# Mutating a nanobody against a DUF2513 protein

The target is a DUF2513 domain-containing protein from Gammaproteobacteria.

Target sequence: MYDIHIEEFYRDCAVVLLQLYQSFPVKSSVFVEDVAGPDNPDEFGLHSPRFQACFGAMLWLESEGYMSFESTLRQEAIEQATLSALGLRLLNHLSDELAEEDNKLPNVEILRIALKNGTSTHLARLMIHLFSEYKNK

Starting nanobody, numbered sequentially along the chain: EVQLVESGGGVVQPGGSLRLSCAASGFTIGDSGISWVRQAPGKGPEWVSRIRAKNNTKYYADSVKGRFTISRDNSKNTLYLQMNSLRPEDTALYYCARWDQYFGDLASSSQGTLVTVSS

Co-folded model of the target and the binder:
């Protein structure tokens, strides 16, 4: 079991990568609200920790080389974003280690299934494995 | 079952105004963040404006700030984009879009309504 904020981080990474995959190769904007859900700001109007962590996950994905973007809309979105070659390989590869039975699926399909039907712990384990196997030099 | 249907496009002269509508069915418009996106001929999609779920916070691309106003009428389940002081570079296909955060997929987008600003 991982800490809740760590499982949320991996889930956010998966959702962002899937949105960029669906748009690929067309650059697109990814809004934090579309990943983390509606924000419930505190009485001072500050973004919740959940919202801030999701934006941080987007910055982390770029910093680790899985995607790029040209700008941010404050702390609400990344703009003109697309997968890098590394991010695309991560999602398109047919991994024998993750295949169940004789069915070899690209990692993107395994992630879609895990998001729909799996636990947050299962998704976190998948993302940990994928980031370990597909990393910058 | 889930649909977004836009209307209100047309041909206007520079400096003119148009109001676009995006009517939603199959979900409550106030519960999702929804964006206006435009695509000019020969160019990629450009995000224009967004209204956040619940608290009505509004965002605009720099190219439209002060000229465009997004709004939402929850009783009609409809999103609006008021476009004033239109310029030829605003010529584009305009559509509204919503993502499904649960599955990481595009939940719905409209077909688009053409706005032509000609001098």
């Amino acid at each position: 079991m991982y800490d809740i904020h760590i499982e949320e981080f991996y889930r956010d990474c998966a959702v962002v990568l899937l949105q960029l995959y669906q748009s690929f190769p067309v650059k697109s904007s990814v809004f934090v609200e579309d990943v983390a859900g509606p924000d419930n700001p505190d009485e001072f109007g500050l973004h919740s920790p959940r919202f801030q962590a999701c934006f941080g996950a987007m910055l982390w994905l770029e910093s680790e080389g899985y995607m790029s973007f040209e700008s941010t809309l404050r702390q609400e979105a990344i703009e003109q974003a697309t997968l890098s070659a590394l991010g695309l390989r991560l999602l398109n590869h047919l991994s024998d280690e993750l295949a169940e039975e004789d069915n070899k699926l690209p990692n993107v399909e395994i992630l879609r299934i895990a998001l729909k039907n799996g636990t947050s712990t299962h998704l976190a384990r998948l993302m940990i494995h994928l980031f370990s196997e597909y990393k910058n030099k | 079952e889930v649909q977004l249907v836009e209307s209100g496009g047309g041909v206007v002269q520079p400096g003119g105004s148009l109001r676009l509508s995006c009517a939603a069915s199959g979900f409550t418009i106030g519960d999702s963040g929804i964006s206006w996106v435009r695509q000019a001929p020969g160019k990629g999609p450009e995000w224009v404006s967004r209204i956040r779920a619940k608290n009505n916070t509004k965002y605009y691309a720099d190219s439209v700030k002060g000229r465009f106003t997004i709004s939402r009428d929850n009783s009609k389940n409809t999103l609006y984009l008021q476009m004033n002081s239109l310029r030829p570079e605003d010529t584009a296909l305009y559509y509204c879009a919503r993502w499904d955060q649960y599955f990481g997929d595009l939940a719905s987008s409209s077909q688009g309504t053409l706005v032509t600003v000609s001098s």

All structures and binding outcomes here are computed predictions, untested by experiment.

## Trial 1

Is K54V/N55V a predicted binding upgrade over the starting design, the first incumbent?

Result: No, it is a downgrade. Binder K54 originally rests against target P38, while binder N55 has no steady partner. With two short, branched valines, the nanobody cannot be placed reliably, perhaps because the loop changes shape.

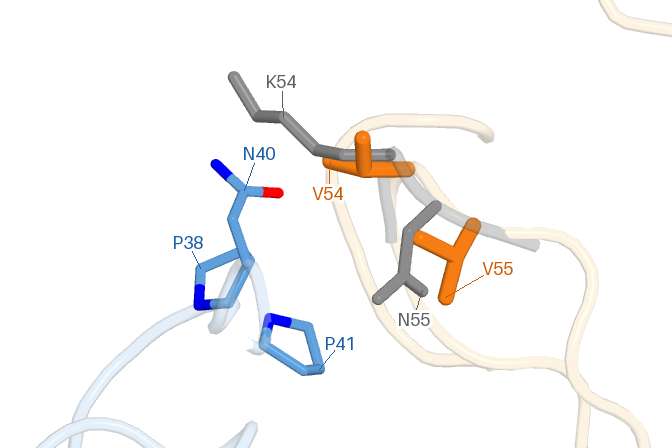
K54V/N55V near target P38, N40 and P41, with old side chains gray, new ones orange and target residues blue. Only one of the repeated predictions is pictured each time, with dashes for its possible hydrogen bonds; the text counts only contacts that most of the models share.

## Trial 2

Is R50A/Y102F predicted to enhance binding?

Result: No, it reduces modelled binding. Binder R50 lies against target F31 and forms salt bridges with target E33 and D34, whereas binder Y102 only grazes the surface. No dependable complex emerges, and the missing positive charge is the likelier cause.

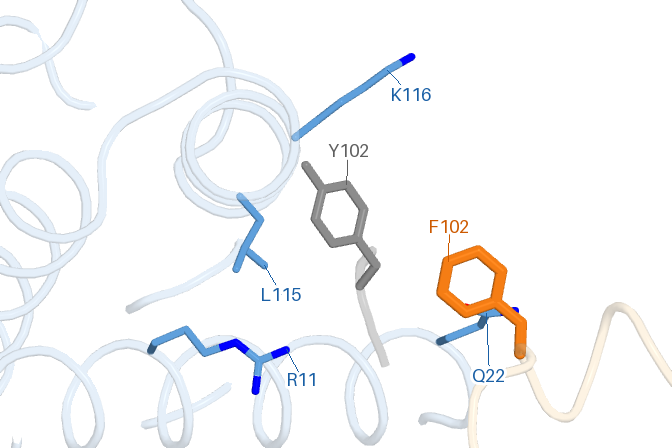
Y102F, overlaid on the earlier pose, near target R11, L115 and K116.

## Trial 3

Would G33Q/D105H leave predicted binding unaffected?

Result: No, it would drop. Binder G33 brushes target E33 and D34, and binder D105 brushes target Q22. The variant's placement is uncertain; one possibility is that a side chain at position 33 crowds the acidic pair.

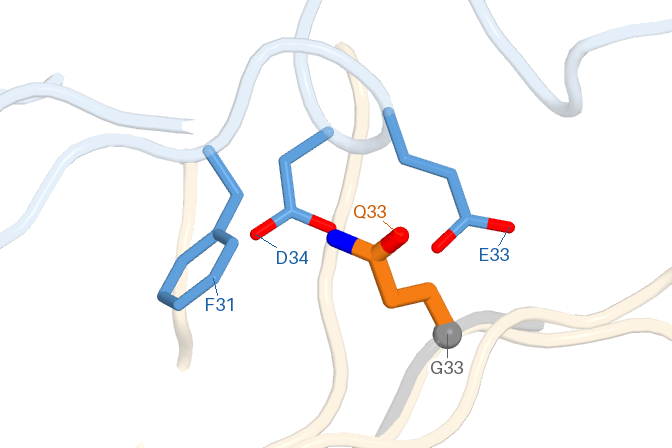
G33Q, overlaid on the earlier pose, near target F31, E33 and D34.

## Trial 4

What is the expected affinity change for R50N/Y102E?

Result: A decrease. Asparagine is short and neutral, so it cannot reproduce binder R50's salt bridges. With no trustworthy docked structure, the effect of adding an acid near target K116 is unclear.

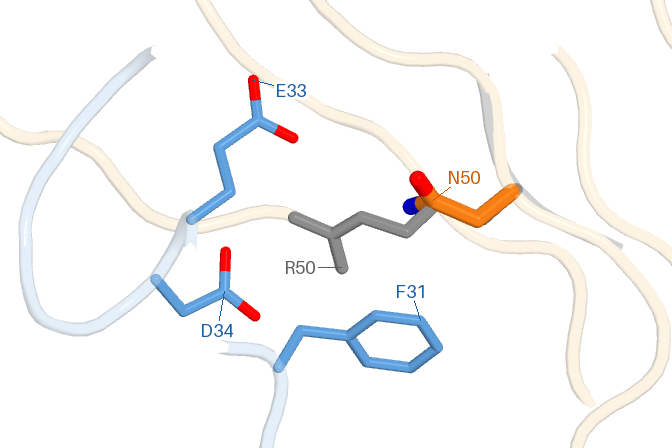
R50N, overlaid on the earlier pose, near target F31, E33 and D34.

## Trial 5

Is G33Y/F103W a predicted binding upgrade over the incumbent?

Result: No, it is a downgrade. Both mutations add bulk, at binder G33 beside the target's acidic pair and at binder F103 against target K116. The variant finds no convincing fit, plausibly through crowding at either site.

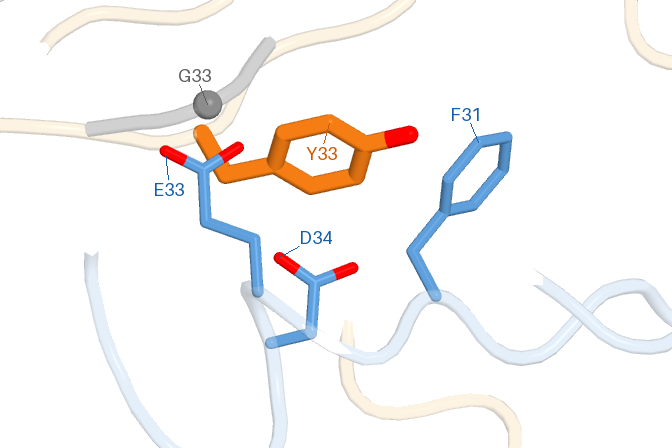
G33Y, overlaid on the earlier pose, near target F31, E33 and D34.

## Trial 6

Does G104T/L106K enhance modelled binding?

Result: No, it reduces it. Binder G104 and L106 both skim target Q22, and G104 also skims target Q19. Such faint contacts do not explain why the variant lacks a reliable orientation.

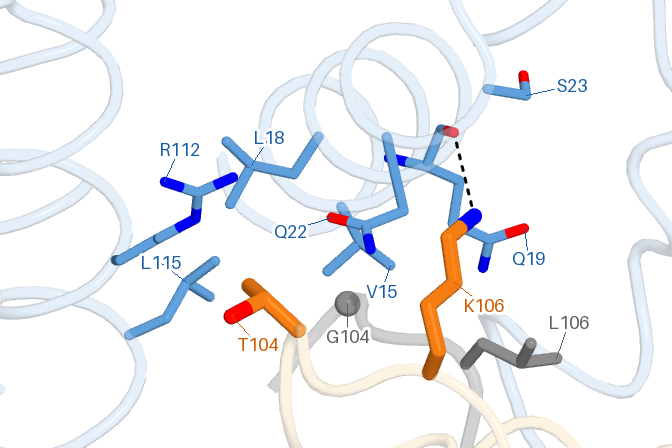
G104T/L106K near target L18, Q19, Q22 and L115.

## Trial 7

Is it true that R50L/G104E would leave predicted binding unaffected?

Result: No, it would drop. Leucine cannot pair with the target's acids as binder R50 does, and glutamate puts a charge near target Q19 and Q22. Either could explain why the complex becomes poorly defined.

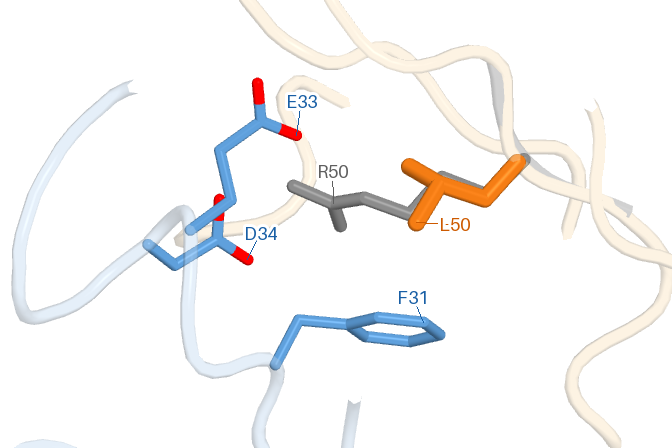
R50L, overlaid on the earlier pose, near target F31, E33 and D34.

## Trial 8

What affinity change is expected for R50H/W99Y?

Result: A decrease. Histidine is shorter than arginine and mostly neutral, while tyrosine offers less surface than binder W99 spreads over target Q19, Q22 and D34. No clear binding mode remains, possibly because both anchors are disturbed.

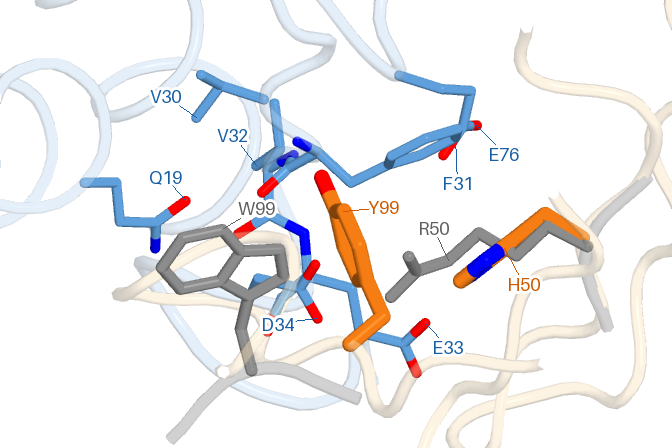
R50H/W99Y, overlaid on the earlier pose, near target Q19, F31, E33 and D34.

## Trial 9

Is W99N/G104H an upgrade in predicted binding?

Result: No, it is a downgrade. A small amide replaces binder W99's broad ring, and histidine adds a polar ring near target Q19 and Q22. Docking becomes unreliable, perhaps from the loss of tryptophan's packing.

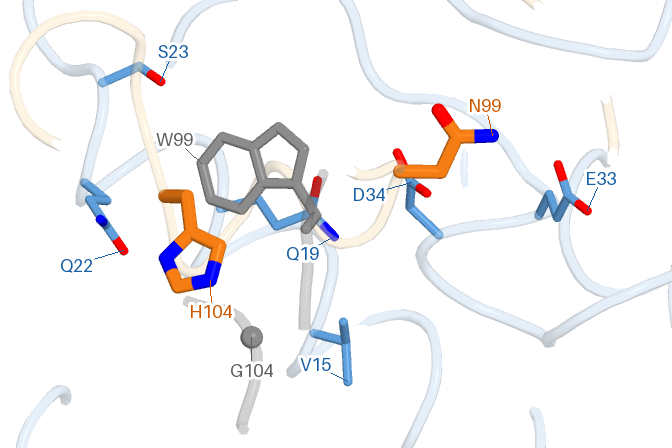
W99N/G104H, overlaid on the earlier pose, near target Q19, Q22 and D34.

## Trial 10

Is S35Y/Y59R expected to enhance binding?

Result: No, predicted binding falls, so the starting design is still the incumbent. Binder Y59 leans on target L73 and E76 and hydrogen-bonds to the latter, while binder S35 has no consistent contact. Although arginine could in principle pair with E76, the variant has no settled position. Removing one ring or adding the other may be responsible.

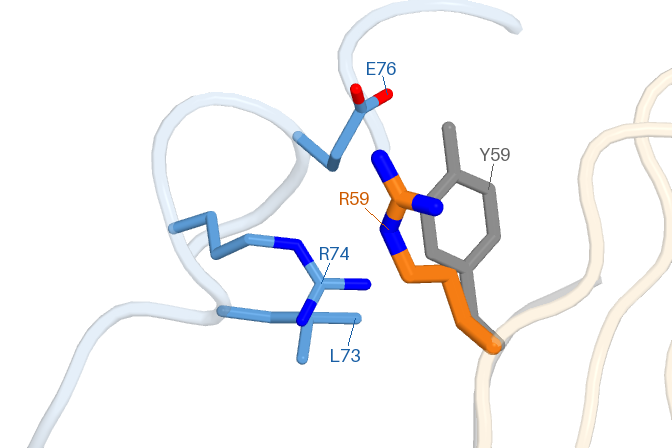
Y59R, overlaid on the earlier pose, near target L73, R74 and E76.

## Trial 11

Would R52F/G104L leave predicted binding unaffected?

Result: No, it would rise sharply, and this variant becomes the incumbent. Binder position 52 trades a salt bridge with target E76 for ring packing against target F31, E33 and E76. Where glycine hardly made contact, binder L104 nestles against target L18, L115 and K116, and its backbone hydrogen-bonds to target Q22.

Elsewhere, binder R50 gains packing against target E33, and binder N55 against target P41. Binder Q101 shifts its hydrogen bond from the backbone of target G37 to that of D34, and binder F103 loses its packing on target K116. Burying more nonpolar surface probably drives the gain, but neither mutation can be credited alone.

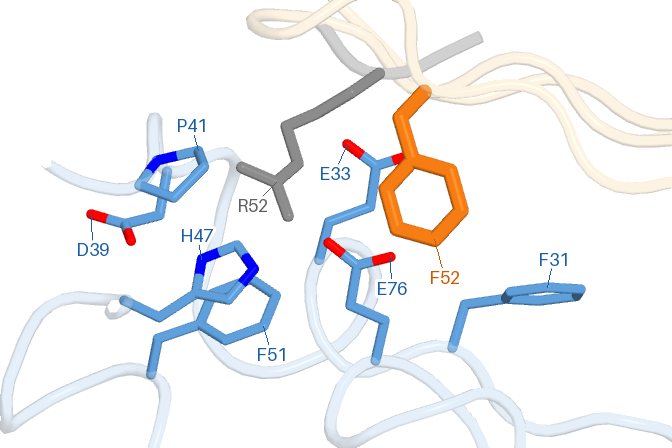
R52F near target F31, E33 and E76.

## Trial 12

What is the expected affinity change for R50P/Y59F?

Result: A large decrease. Proline removes binder R50's salt bridges and may distort its strand, while phenylalanine lacks the hydroxyl that binder Y59 offers target E76. Even with binder F52 and L104 present, no credible complex results.

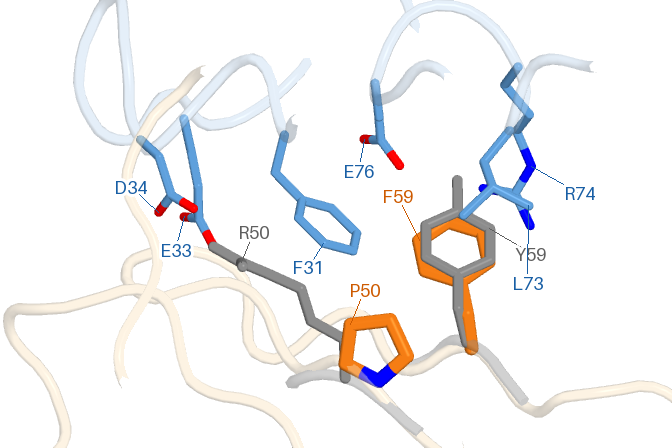
R50P/Y59F, overlaid on the earlier pose, near target E33, D34, L73 and E76.

## Trial 13

Is F52R/Q101S a predicted binding upgrade over the incumbent?

Result: No, it is a downgrade. Binder R52 regains its salt bridge with target E76 and hydrogen-bonds to the backbone of target D39, but lacks the ring's contact with target F31. Binder S101 loses the hydrogen bond to target D34, and the packing recently gained by binder R50 and N55 disappears. An aromatic ring may suit position 52 better, though Q101S could share the blame.

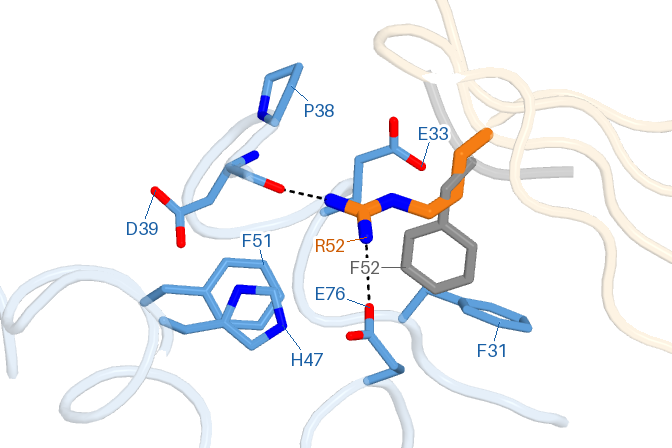
F52R near target F31, E33, D39 and E76.

## Trial 14

Does S35G/Q101M enhance modelled binding?

Result: No, it reduces it. Binder M101 meets target V15 but cannot keep glutamine's hydrogen bond, and binder G35 gives up a faint contact with target F31. Binder F52 and Y59 gain packing on target L73 and F31 respectively, yet Y59 loses its hydrogen bond to target E76. The added packing may not repay these polar losses.

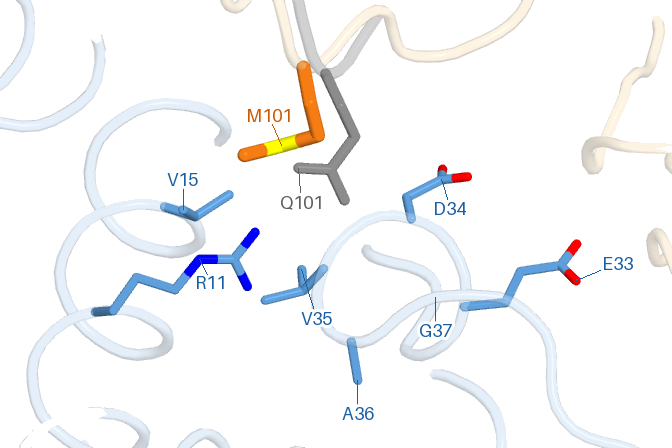
Q101M near target R11, V15 and D34.

## Trial 15

Is it true that Y102D/F103E would leave predicted binding unaffected?

Result: No, it would rise, making this variant the incumbent. Both binder positions only graze target K116, before and after, and binder Q101 loses its hydrogen bond to target D34, so direct contacts do not explain the gain. Longer-range attraction to target R11 and K116 is plausible; in trial 4, losing binder R50 could have masked any such benefit from Y102E.

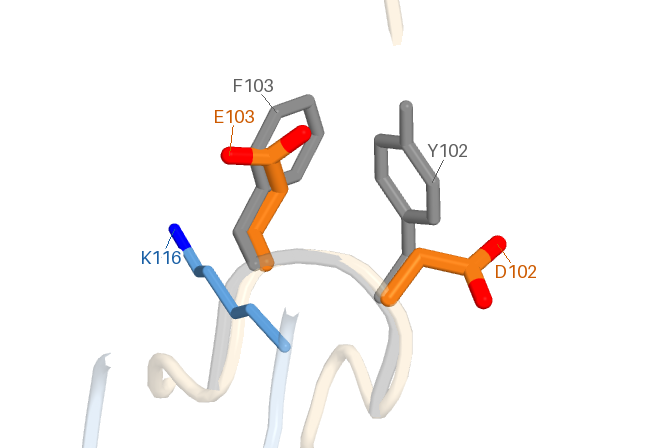
Y102D/F103E near target K116.

## Trial 16

What affinity change is expected for R50Y/F52L?

Result: A large decrease. Binder R50 and F52 both press against target F31 and E33. Tyrosine removes the charge and leucine the flat ring, which probably undermines that shared patch, and the nanobody can no longer be placed with confidence.

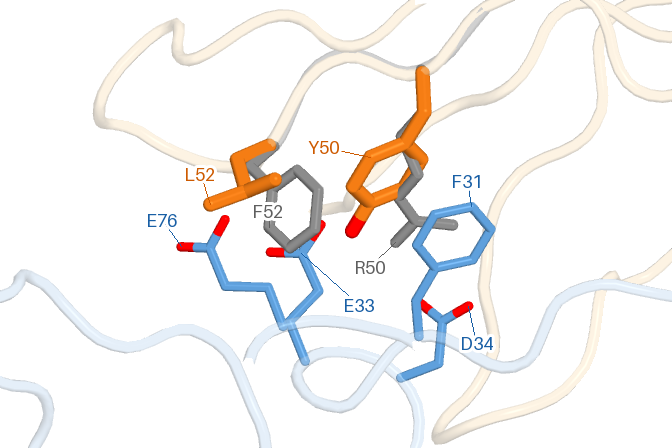
R50Y/F52L, overlaid on the earlier pose, near target F31, E33, D34 and E76.

## What the predictions favor

The best design comes from trial 15 and carries R52F/Y102D/F103E/G104L. Its predicted binding is far better than the starting design's, with moderate confidence in the interface.

Final sequence: EVQLVESGGGVVQPGGSLRLSCAASGFTIGDSGISWVRQAPGKGPEWVSRIFAKNNTKYYADSVKGRFTISRDNSKNTLYLQMNSLRPEDTALYYCARWDQDELDLASSSQGTLVTVSS

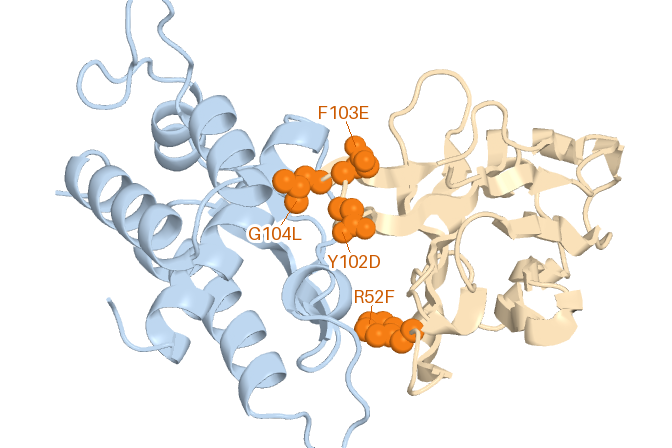
The final complex, with the target pale blue, the binder pale orange and the mutated side chains as orange spheres.

The predictions favor arginine at binder position 50, facing target E33 and D34. Around it, aromatic binder residues W47, F52 and Y59 cover target F31, L73 and E76, with Y59 also supplying a hydrogen bond. Binder residues 53 to 55 add backbone hydrogen bonds and packing on target P38 and P41, while binder P45 meets target V26.

Against the target's helices, the favored binder combination is a broad ring at 99, a hydrophobic leucine at 104 and, for less certain reasons, acids at 102 and 103.

Above all, the predictions discourage replacing binder R50. Shrinking W99, enlarging G33 and substituting Y59 or Q101 in the binder also accompany losses. Because every trial pairs two mutations, each of these single-position preferences remains an inference.